# An antibody Fv against a Microvirga RNA polymerase alpha C-terminal domain protein

An aspartate on a loop of the target stands out from an otherwise largely helical site, cradled by hydrogen bonds from the antibody's CDR-H2. The target is an RNA polymerase alpha subunit C-terminal domain-containing protein from Microvirga, possibly a single domain of it.

Target sequence: MHKGLFEDCEGPIRGLRLPLNAWNALDRENITTLAQLVAIADQVERLPGIGVKTALAIRTELDRIALLDARSA

Starting Fv: VH: EVKLQESGGGLVQPGGSLKLSCATSGFTFSRYDMYWVRQTPEKRLEWVAYISPGGKGTYYPDTVKGRFTISRDNAKNTLYLQMSRLKSEDTAMYYCARGEGTIPIAYWGQGTTVTVSS VL: DIVLTQSPSSLSASLGDTITITCHASQNIDDDLSWYQQKPGNIPKLLIYKASDLFTGVPSRFSGSGSGTGFTLTISSLQPEDIATYYCQQYDSYPFTFGGGTKLEIK

Predicted starting complex, target first:
């Protein structure tokens, strides 16, 4: 069993690096695209299996991606 | 630089209402998780509210749930706390606070005092 | 709710000493623990997050350790400006909770 449940890794949404437990929770909720994730990012804590730690990780990673896109424009 | 300045505190009778404000500057307000934390006269620290960057996610401890409402106006860079049905145990210094990445309560405001007394 | 118990509630130490303050969580919180310093008459200031990571601008004589339920803040080479109350805080789950504080005096 990989110890990386708390380590960031690639997943179904290209370009995001999230802990494995975050990917598992998003998959259970059928959130498989960036657009779907962005639409609910502000309320991710309300999804089953997504607590404080996971929610902050998701929003922090989305903010990182947004900042990288802004710099490359 | 990150600046957080609370206002709106004062003396209020039990059962009364009060709305606190927190003016922010020095960062893109709409990108940050925001919090209210209070410090009692006994110097105990208590988290009292959370609001997500877009304003749709909110959480409260049971001690204030249903009586306090956190809100934000991202166009005005201002955080709010509406307090209703105030009790003497709500007497405290109220701080707004800003998150930093995965750190919830990273930067603190200057505080505003709420005194609930007959 | 997760209860954080700090020990000691107060202590007195000499300049140059190394001291430790402990924080015990009533359940596992991984490393989701912060330490704050509040000097007399001032607002709280973040020192350490994720149990052991120093926040920006914090002197290296402050250090944190621990995970799970047991956590320690260590202050080495005590300075006069270290007179403060120190609080731990967990952010593993809502509601966020703080320890009761440890008041440090320098004699």
């Amino acid at each position: 069993m990989h110890k990386g449940l708390f380590e960031d890794c690639e997943g179904p949404i290209r370009g995001l690096r999230l802990p494995l437990n975050a990917w598992n929770a998003l998959d259970r909720e059928n959130i498989t695209t960036l657009a779907q994730l962005v639409a609910i990012a502000d309320q991710v804590e309300r999804l089953p299996g997504i607590g404080v730690k996971t929610a902050l990780a998701i929003r922090t990673e989305l903010d990182r991606i947004a900042l990288l896109d802004a710099r490359s424009a | 630089e990150v600046k957080l300045q609370e206002s709106g505190g004062g003396l209020v009778q039990p059962g009364g209402s009060l709305k606190l404000s927190c003016a922010t500057s020095g960062f893109t307000f709409s990108r940050y998780d925001m919090y209210w934390v209070r410090q009692t006269p006994e110097k105990r620290l208590e988290w009292v509210a959370y609001i997500s960057p877009g304003g749709k996610g909110t959480y409260y401890p049971d001690t204030v749930k249903g009586r306090f409402t956190i809100s934000r106006d991202n166009a005005k860079n201002t955080l709010y706390l509406q307090m209703s049905r105030l009790k003497s145990e709500d007497t405290a210094m109220y701080y707004c606070a800003r998150g930093e990445g995965t750190i919830p309560i990273a930067y603190w405001g200057q505080g505003t005092t709420v005194t609930v007394s007959s | 709710d997760i209860v954080l118990t700090q020990s000691p509630s107060s202590l007195s130490a000499s300049l140059g000493d190394t001291i430790t303050i402990t924080c015990h969580a009533s359940q596992n919180i991984d490393d989701d623990l912060s330490w704050y310093q509040q000097k007399p008459g001032n607002i709280p200031k973040l020192l350490i997050y994720k149990a052991s990571d120093l926040f920006t601008g914090v002197p290296s004589r402050f250090s944190g350790s621990g995970s799970g339920t047991g956590f320690t803040l260590t202050i080495s080479s005590l300075q006069p400006e270290d007179i403060a109350t120190y609080y731990c805080q967990q952010y593993d789950s809502y509601p966020f909770t703080f320890g009761g504080g440890t008041k440090l005096e320098i004699k």

Numbering is sequential along each chain, and antibody residues are labelled heavy or light. All structures and shifts in binding are computed predictions, with no measurement to confirm them.

The aspartate is target Asp42, held by heavy Ser52 and the backbone of heavy Gly54, Gly55 and Lys56. Heavy Arg31 and Asp33 form salt bridges with target Asp63 and Arg59, respectively, while the light chain meets target Val52 and Lys53. Each variant is built on, and compared with, the best design so far, called the incumbent.

## The surface around target Glu45 and Val52

Changing heavy tyrosine 50 to phenylalanine and light phenylalanine 96 to leucine seems to help predicted binding. Without its hydroxyl, heavy residue 50 gives up hydrogen bonds to target Glu45 and Arg59 and rests against Glu45 instead. Light Leu96 keeps the contact with target Val52. Heavy Gly57 gains a backbone-to-backbone hydrogen bond with target Asp42, although heavy Asp33 now lies near the like-charged target Glu45. Neither change can be credited alone, and both carry forward.

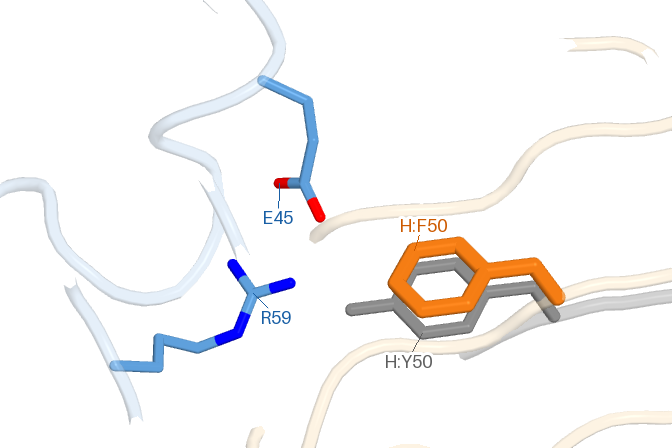
Heavy tyrosine 50 to phenylalanine beside target Glu45 and Arg59, with the old side chain gray, the new one orange and target residues blue. Dashes in these pictures mark polar contacts in a single prediction; a bond that most other predictions lack is treated as absent in the text.

## The heavy loops facing target Asp42, Arg59 and Thr60

Given heavy glycine 57 to valine and heavy glycine 101 to glutamate, the variant is expected to fall far short of the incumbent in binding. The glycine backbones bond to target Asp42 and Thr60, respectively, whereas the variant has no reliable placement on the target. Branched valine may distort the CDR-H2 turn, but this pair does not separate the two changes.

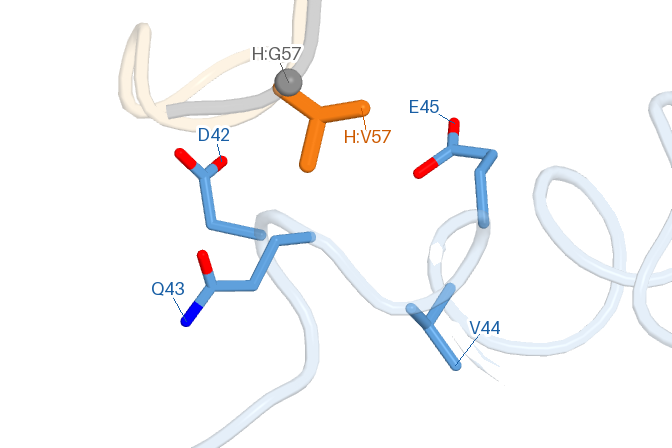
Heavy glycine 57 to valine, overlaid on the earlier pose, with target Asp42 through Glu45.

Heavy aspartate 33 to serine, with light aspartate 53 to serine, is flagged for a large predicted affinity loss. No dependable complex emerges. Light Asp53 has no steady target contact in the incumbent, so the likelier cause is removal of the salt bridge between heavy Asp33 and target Arg59, which may outweigh any relief of repulsion from target Glu45.

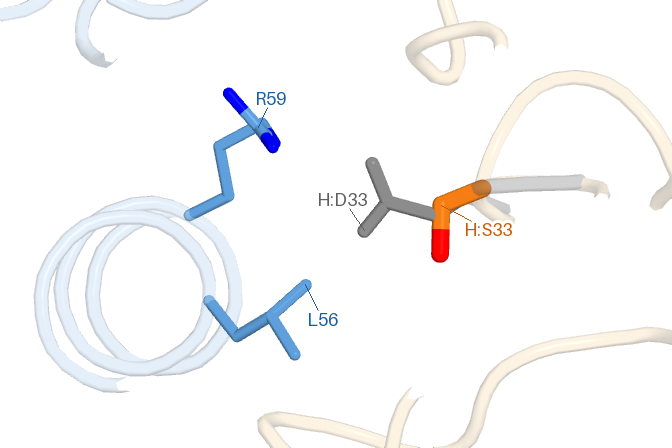
Heavy aspartate 33 to serine, overlaid on the earlier pose, with target Leu56 and Arg59.

Modelling suggests that changing heavy lysine 56 to serine, heavy glycine 57 to valine and heavy glycine 101 to glutamate greatly hinders recognition. In the incumbent, heavy Lys56 lies against target Asp42 and Gln43, and its backbone bonds to target Asp42 and Arg46. The new contacts are uncertain, and adding serine does not rescue the valine and glutamate pair.

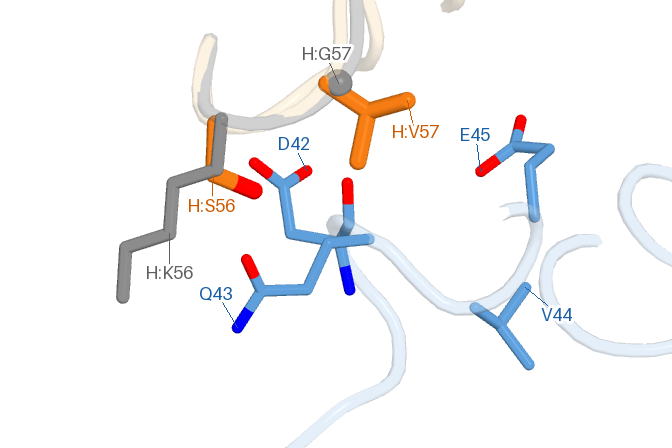
Heavy lysine 56 to serine and glycine 57 to valine, overlaid on the earlier pose, with target Asp42 through Glu45.

The Fv bearing heavy glycine 54 to tyrosine and heavy glycine 101 to proline is predicted to hold the target far less well than the incumbent. Its binding geometry is unresolved. A bulky ring could disturb the turn around target Asp42, while proline restricts the backbone that bonds to target Thr60 and removes its amide hydrogen.

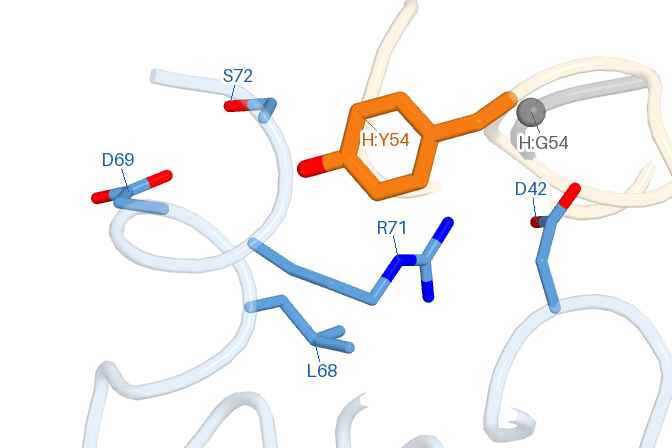
Heavy glycine 54 to tyrosine, with target Asp42, Leu68, Asp69, Arg71 and Ser72.

Changing heavy glycine 57 to proline and heavy tyrosine 59 to phenylalanine appears to hurt computed binding severely. The variant finds no trustworthy orientation. Proline may not fit the backbone shape beside target Asp42, and phenylalanine lacks the hydroxyl with which heavy Tyr59 bonds to the backbone of target Glu45.

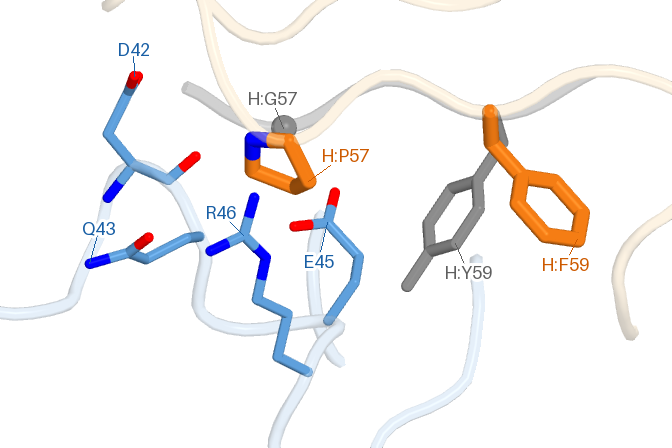
Heavy glycine 57 to proline and tyrosine 59 to phenylalanine, overlaid on the earlier pose, with target Asp42, Gln43, Glu45 and Arg46.

With heavy glycine 57 to asparagine and light aspartate 53 to glutamate, the variant is expected to bind far more weakly than the incumbent. Its contacts cannot be assigned. The light change is conservative and involves no stable target contact, so suspicion falls on heavy position 57, where even asparagine, often a workable substitute for glycine in turns, seems unsuitable.

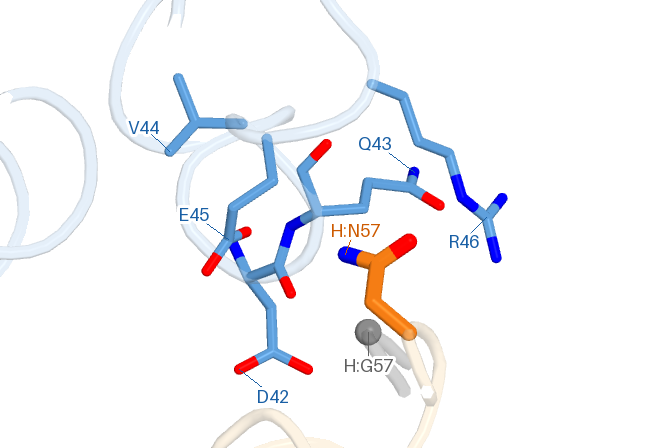
Heavy glycine 57 to asparagine, overlaid on the earlier pose, with target Asp42 through Arg46.

## The CDR-H2 turn and the light-chain flank

Heavy glycine 55 to phenylalanine, with light lysine 50 to tryptophan, registers as a predicted loss of affinity. In the incumbent, the heavy Gly55 backbone bonds to target Asp42, while light Lys50 has no persistent partner. The variant cannot be placed with confidence, so strain in the glycine-rich turn is only a plausible explanation.

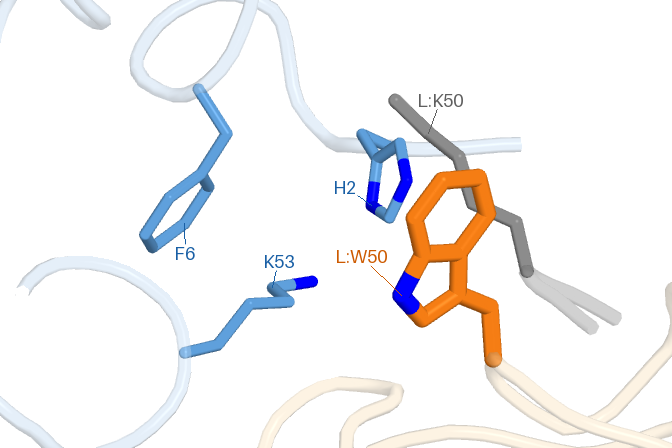
Light lysine 50 to tryptophan, with target His2, Phe6 and Lys53.

The model suggests that changing heavy lysine 56 to aspartate and light aspartate 53 to serine hinders recognition. Heavy Asp56 keeps the backbone bond to target Asp42 and still touches Asp42 and Gln43, but it sets one negative charge beside another. Its backbone bond to target Arg46 disappears, as does that from heavy Gly57 to target Asp42. Light residue 53 makes no lasting contact in either form, making repulsion at the turn a reasonable inference.

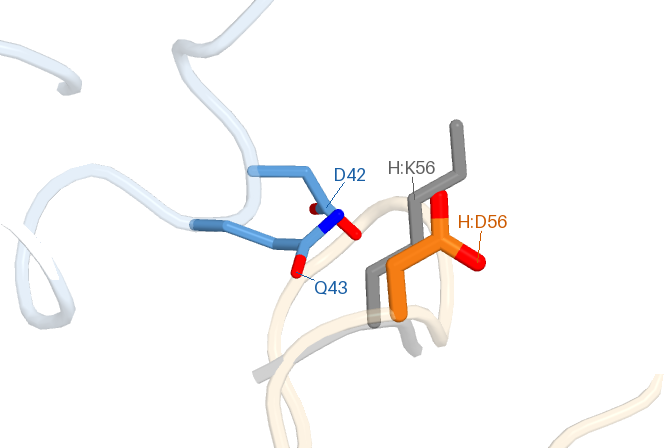
Heavy lysine 56 to aspartate, with target Asp42 and Gln43.

The Fv carrying light aspartate 53 to glycine and light tyrosine 94 to leucine is modelled as binding far worse than the incumbent. Light Tyr94 ordinarily covers target Val52, and no credible arrangement shows whether leucine does the same. The broad aromatic face may matter, though glycine could also loosen CDR-L2.

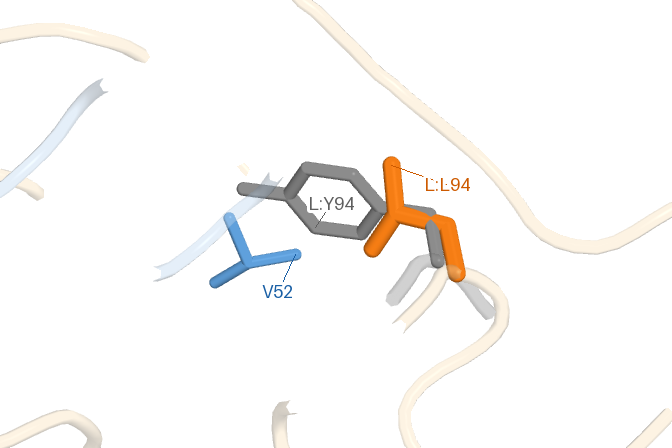
Light tyrosine 94 to leucine, overlaid on the earlier pose, with target Val52.

Changing heavy arginine 31 to lysine and heavy lysine 56 to glutamate seems to hurt predicted binding. The resulting interface is uncertain. Heavy Arg31 pairs with target Asp63 and leans on target Leu67, contacts that lysine may reproduce poorly despite its charge. Heavy Glu56 would again bring an acid near target Asp42.

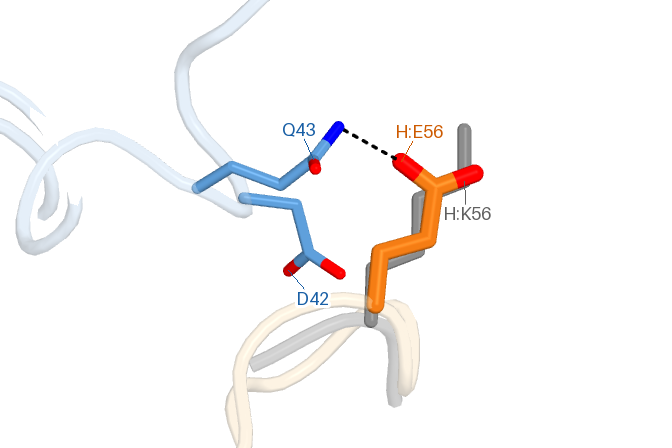
Heavy lysine 56 to glutamate, with target Asp42 and Gln43.

Given heavy serine 52 to lysine and light aspartate 32 to glutamine, binding is expected to fall well below the incumbent's. No well-defined complex results. Small heavy Ser52 bonds to both the side chain and backbone of target Asp42, a fit that long lysine is unlikely to match. Neutral glutamine also cannot retain the salt bridge from light Asp32 to target Lys53.

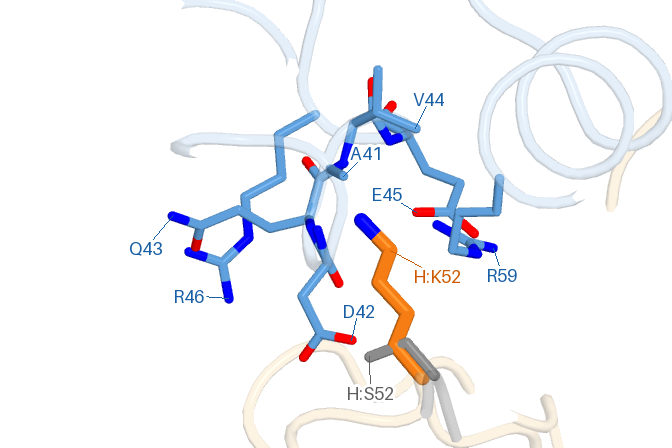
Heavy serine 52 to lysine, overlaid on the earlier pose, with target Ala41 through Arg46 and Arg59.

The combination of heavy tyrosine 59 to lysine, heavy glycine 101 to threonine and light aspartate 32 to tyrosine is flagged for a large computed drop in affinity. The original residues engage target Glu45, Thr60 and Lys53, respectively. With several regions altered and no reliable structure, the contacts cannot identify the cause.

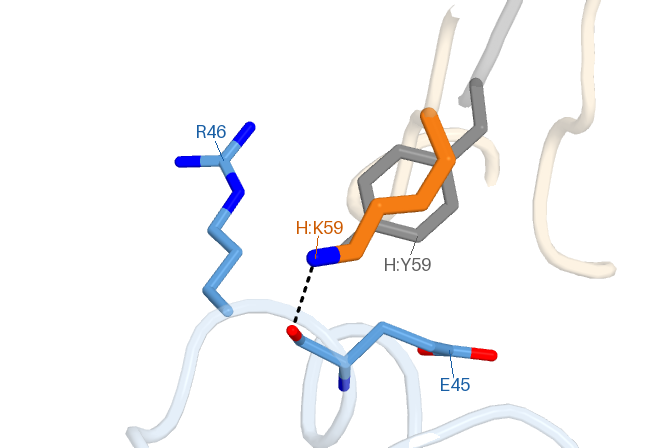
Heavy tyrosine 59 to lysine, with target Glu45 and Arg46.

## CDR-H2 and CDR-H3, from target Asp42 to Leu56

Modelling indicates that changing heavy glycine 57 to leucine and heavy proline 104 to phenylalanine strongly hinders recognition. The variant has no convincing bound position. Heavy Pro104 sits against target Leu56, where phenylalanine may be too large. Every replacement of heavy Gly57 accompanies a large predicted loss, suggesting a need for glycine, although none is tested alone.

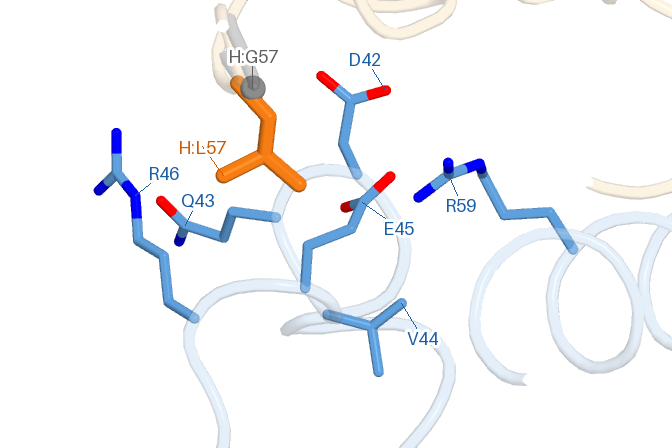
Heavy glycine 57 to leucine, overlaid on the earlier pose, with target Asp42 through Arg46 and Arg59.

The Fv bearing heavy lysine 56 to serine, heavy glycine 99 to asparagine and heavy glycine 101 to glutamate is predicted to hold the target far better than the incumbent. Heavy Ser56 keeps its backbone bond to target Asp42 and adds one from its hydroxyl. Heavy Asn99 reaches target Leu56, where glycine has no steady contact, and heavy Glu101 lies against target Thr60 while retaining the backbone bond. These gains apparently outweigh the lost hydrogen bonds from heavy residues 56, 57 and 59 to target Arg46, Asp42 and Glu45, respectively. All three changes carry forward, with the credit shared.

The same serine and glutamate fare badly alongside heavy Val57 and without heavy Asn99. That contrast again casts suspicion on valine, and since the heavy Gly57 bond is dispensable here, glycine's value may lie in its size or flexibility.

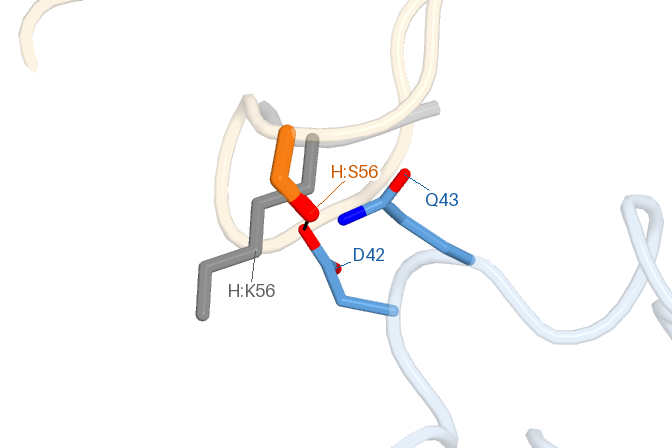
Heavy lysine 56 to serine, with target Asp42 and Gln43.

Changing heavy phenylalanine 50 to tryptophan and light lysine 50 to threonine seems to help predicted binding relative to the new incumbent. Heavy Trp50 still rests on target Glu45, while heavy Tyr59 no longer does. Light Thr50 only grazes target Lys53, and the lysine it replaces has no steady contact. A larger ring may cover target Glu45 better, and less positive charge may suit target Lys53, but the contacts do not settle the cause. Both changes are kept.

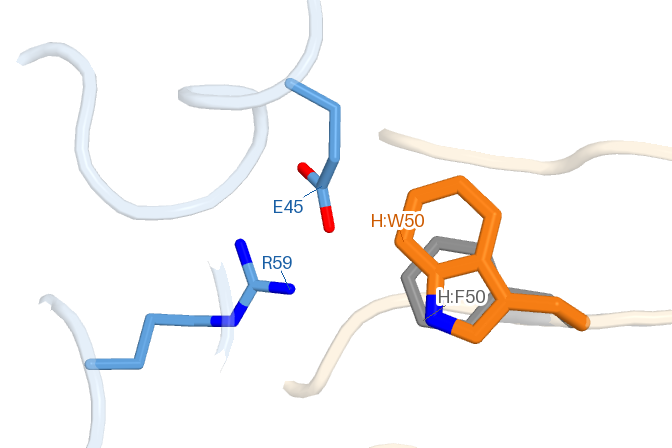
Heavy phenylalanine 50 to tryptophan, with target Glu45 and Arg59.

## The whole interface

This last variant is the best overall, with a confidently modelled interface and far better predicted binding than the start. It carries heavy Trp50, Ser56, Asn99 and Glu101 with light Thr50 and Leu96.

Final Fv: VH: EVKLQESGGGLVQPGGSLKLSCATSGFTFSRYDMYWVRQTPEKRLEWVAWISPGGSGTYYPDTVKGRFTISRDNAKNTLYLQMSRLKSEDTAMYYCARNEETIPIAYWGQGTTVTVSS VL: DIVLTQSPSSLSASLGDTITITCHASQNIDDDLSWYQQKPGNIPKLLIYTASDLFTGVPSRFSGSGSGTGFTLTISSLQPEDIATYYCQQYDSYPLTFGGGTKLEIK

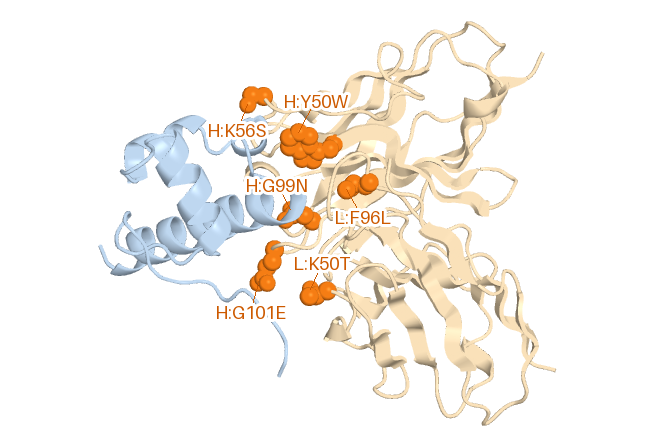
The whole final complex, with the target pale blue, the binder pale orange and side chains that differ from the start as orange spheres.

The predictions favor a compact CDR-H2 turn around target Asp42, with small hydroxyl side chains at heavy 52 and 56 and glycines at heavy 54, 55 and 57. They favor a large aromatic at heavy 50 against target Glu45. In CDR-H3, the preferred design lays heavy Asn99 and Pro104 against target Leu56 and heavy Glu101 against target Thr60, showing that polar side chains can also supply packing.

Complementary charges surround this core. Heavy Arg31 meets target Asp63, heavy Asp33 meets target Arg59, and light Asp31 and Asp32 meet target Lys53. Aromatic light Tyr94 and hydrophobic light Leu96 cover target Val52.

The predictions disfavor replacing the turn's glycines, placing a long side chain at heavy 52 or an acid at heavy 56, removing salt-bridging aspartates, and losing the ring at light 94. Because every variant combines changes, each preference remains an inference, best supported where it recurs, as with glycine at heavy 57.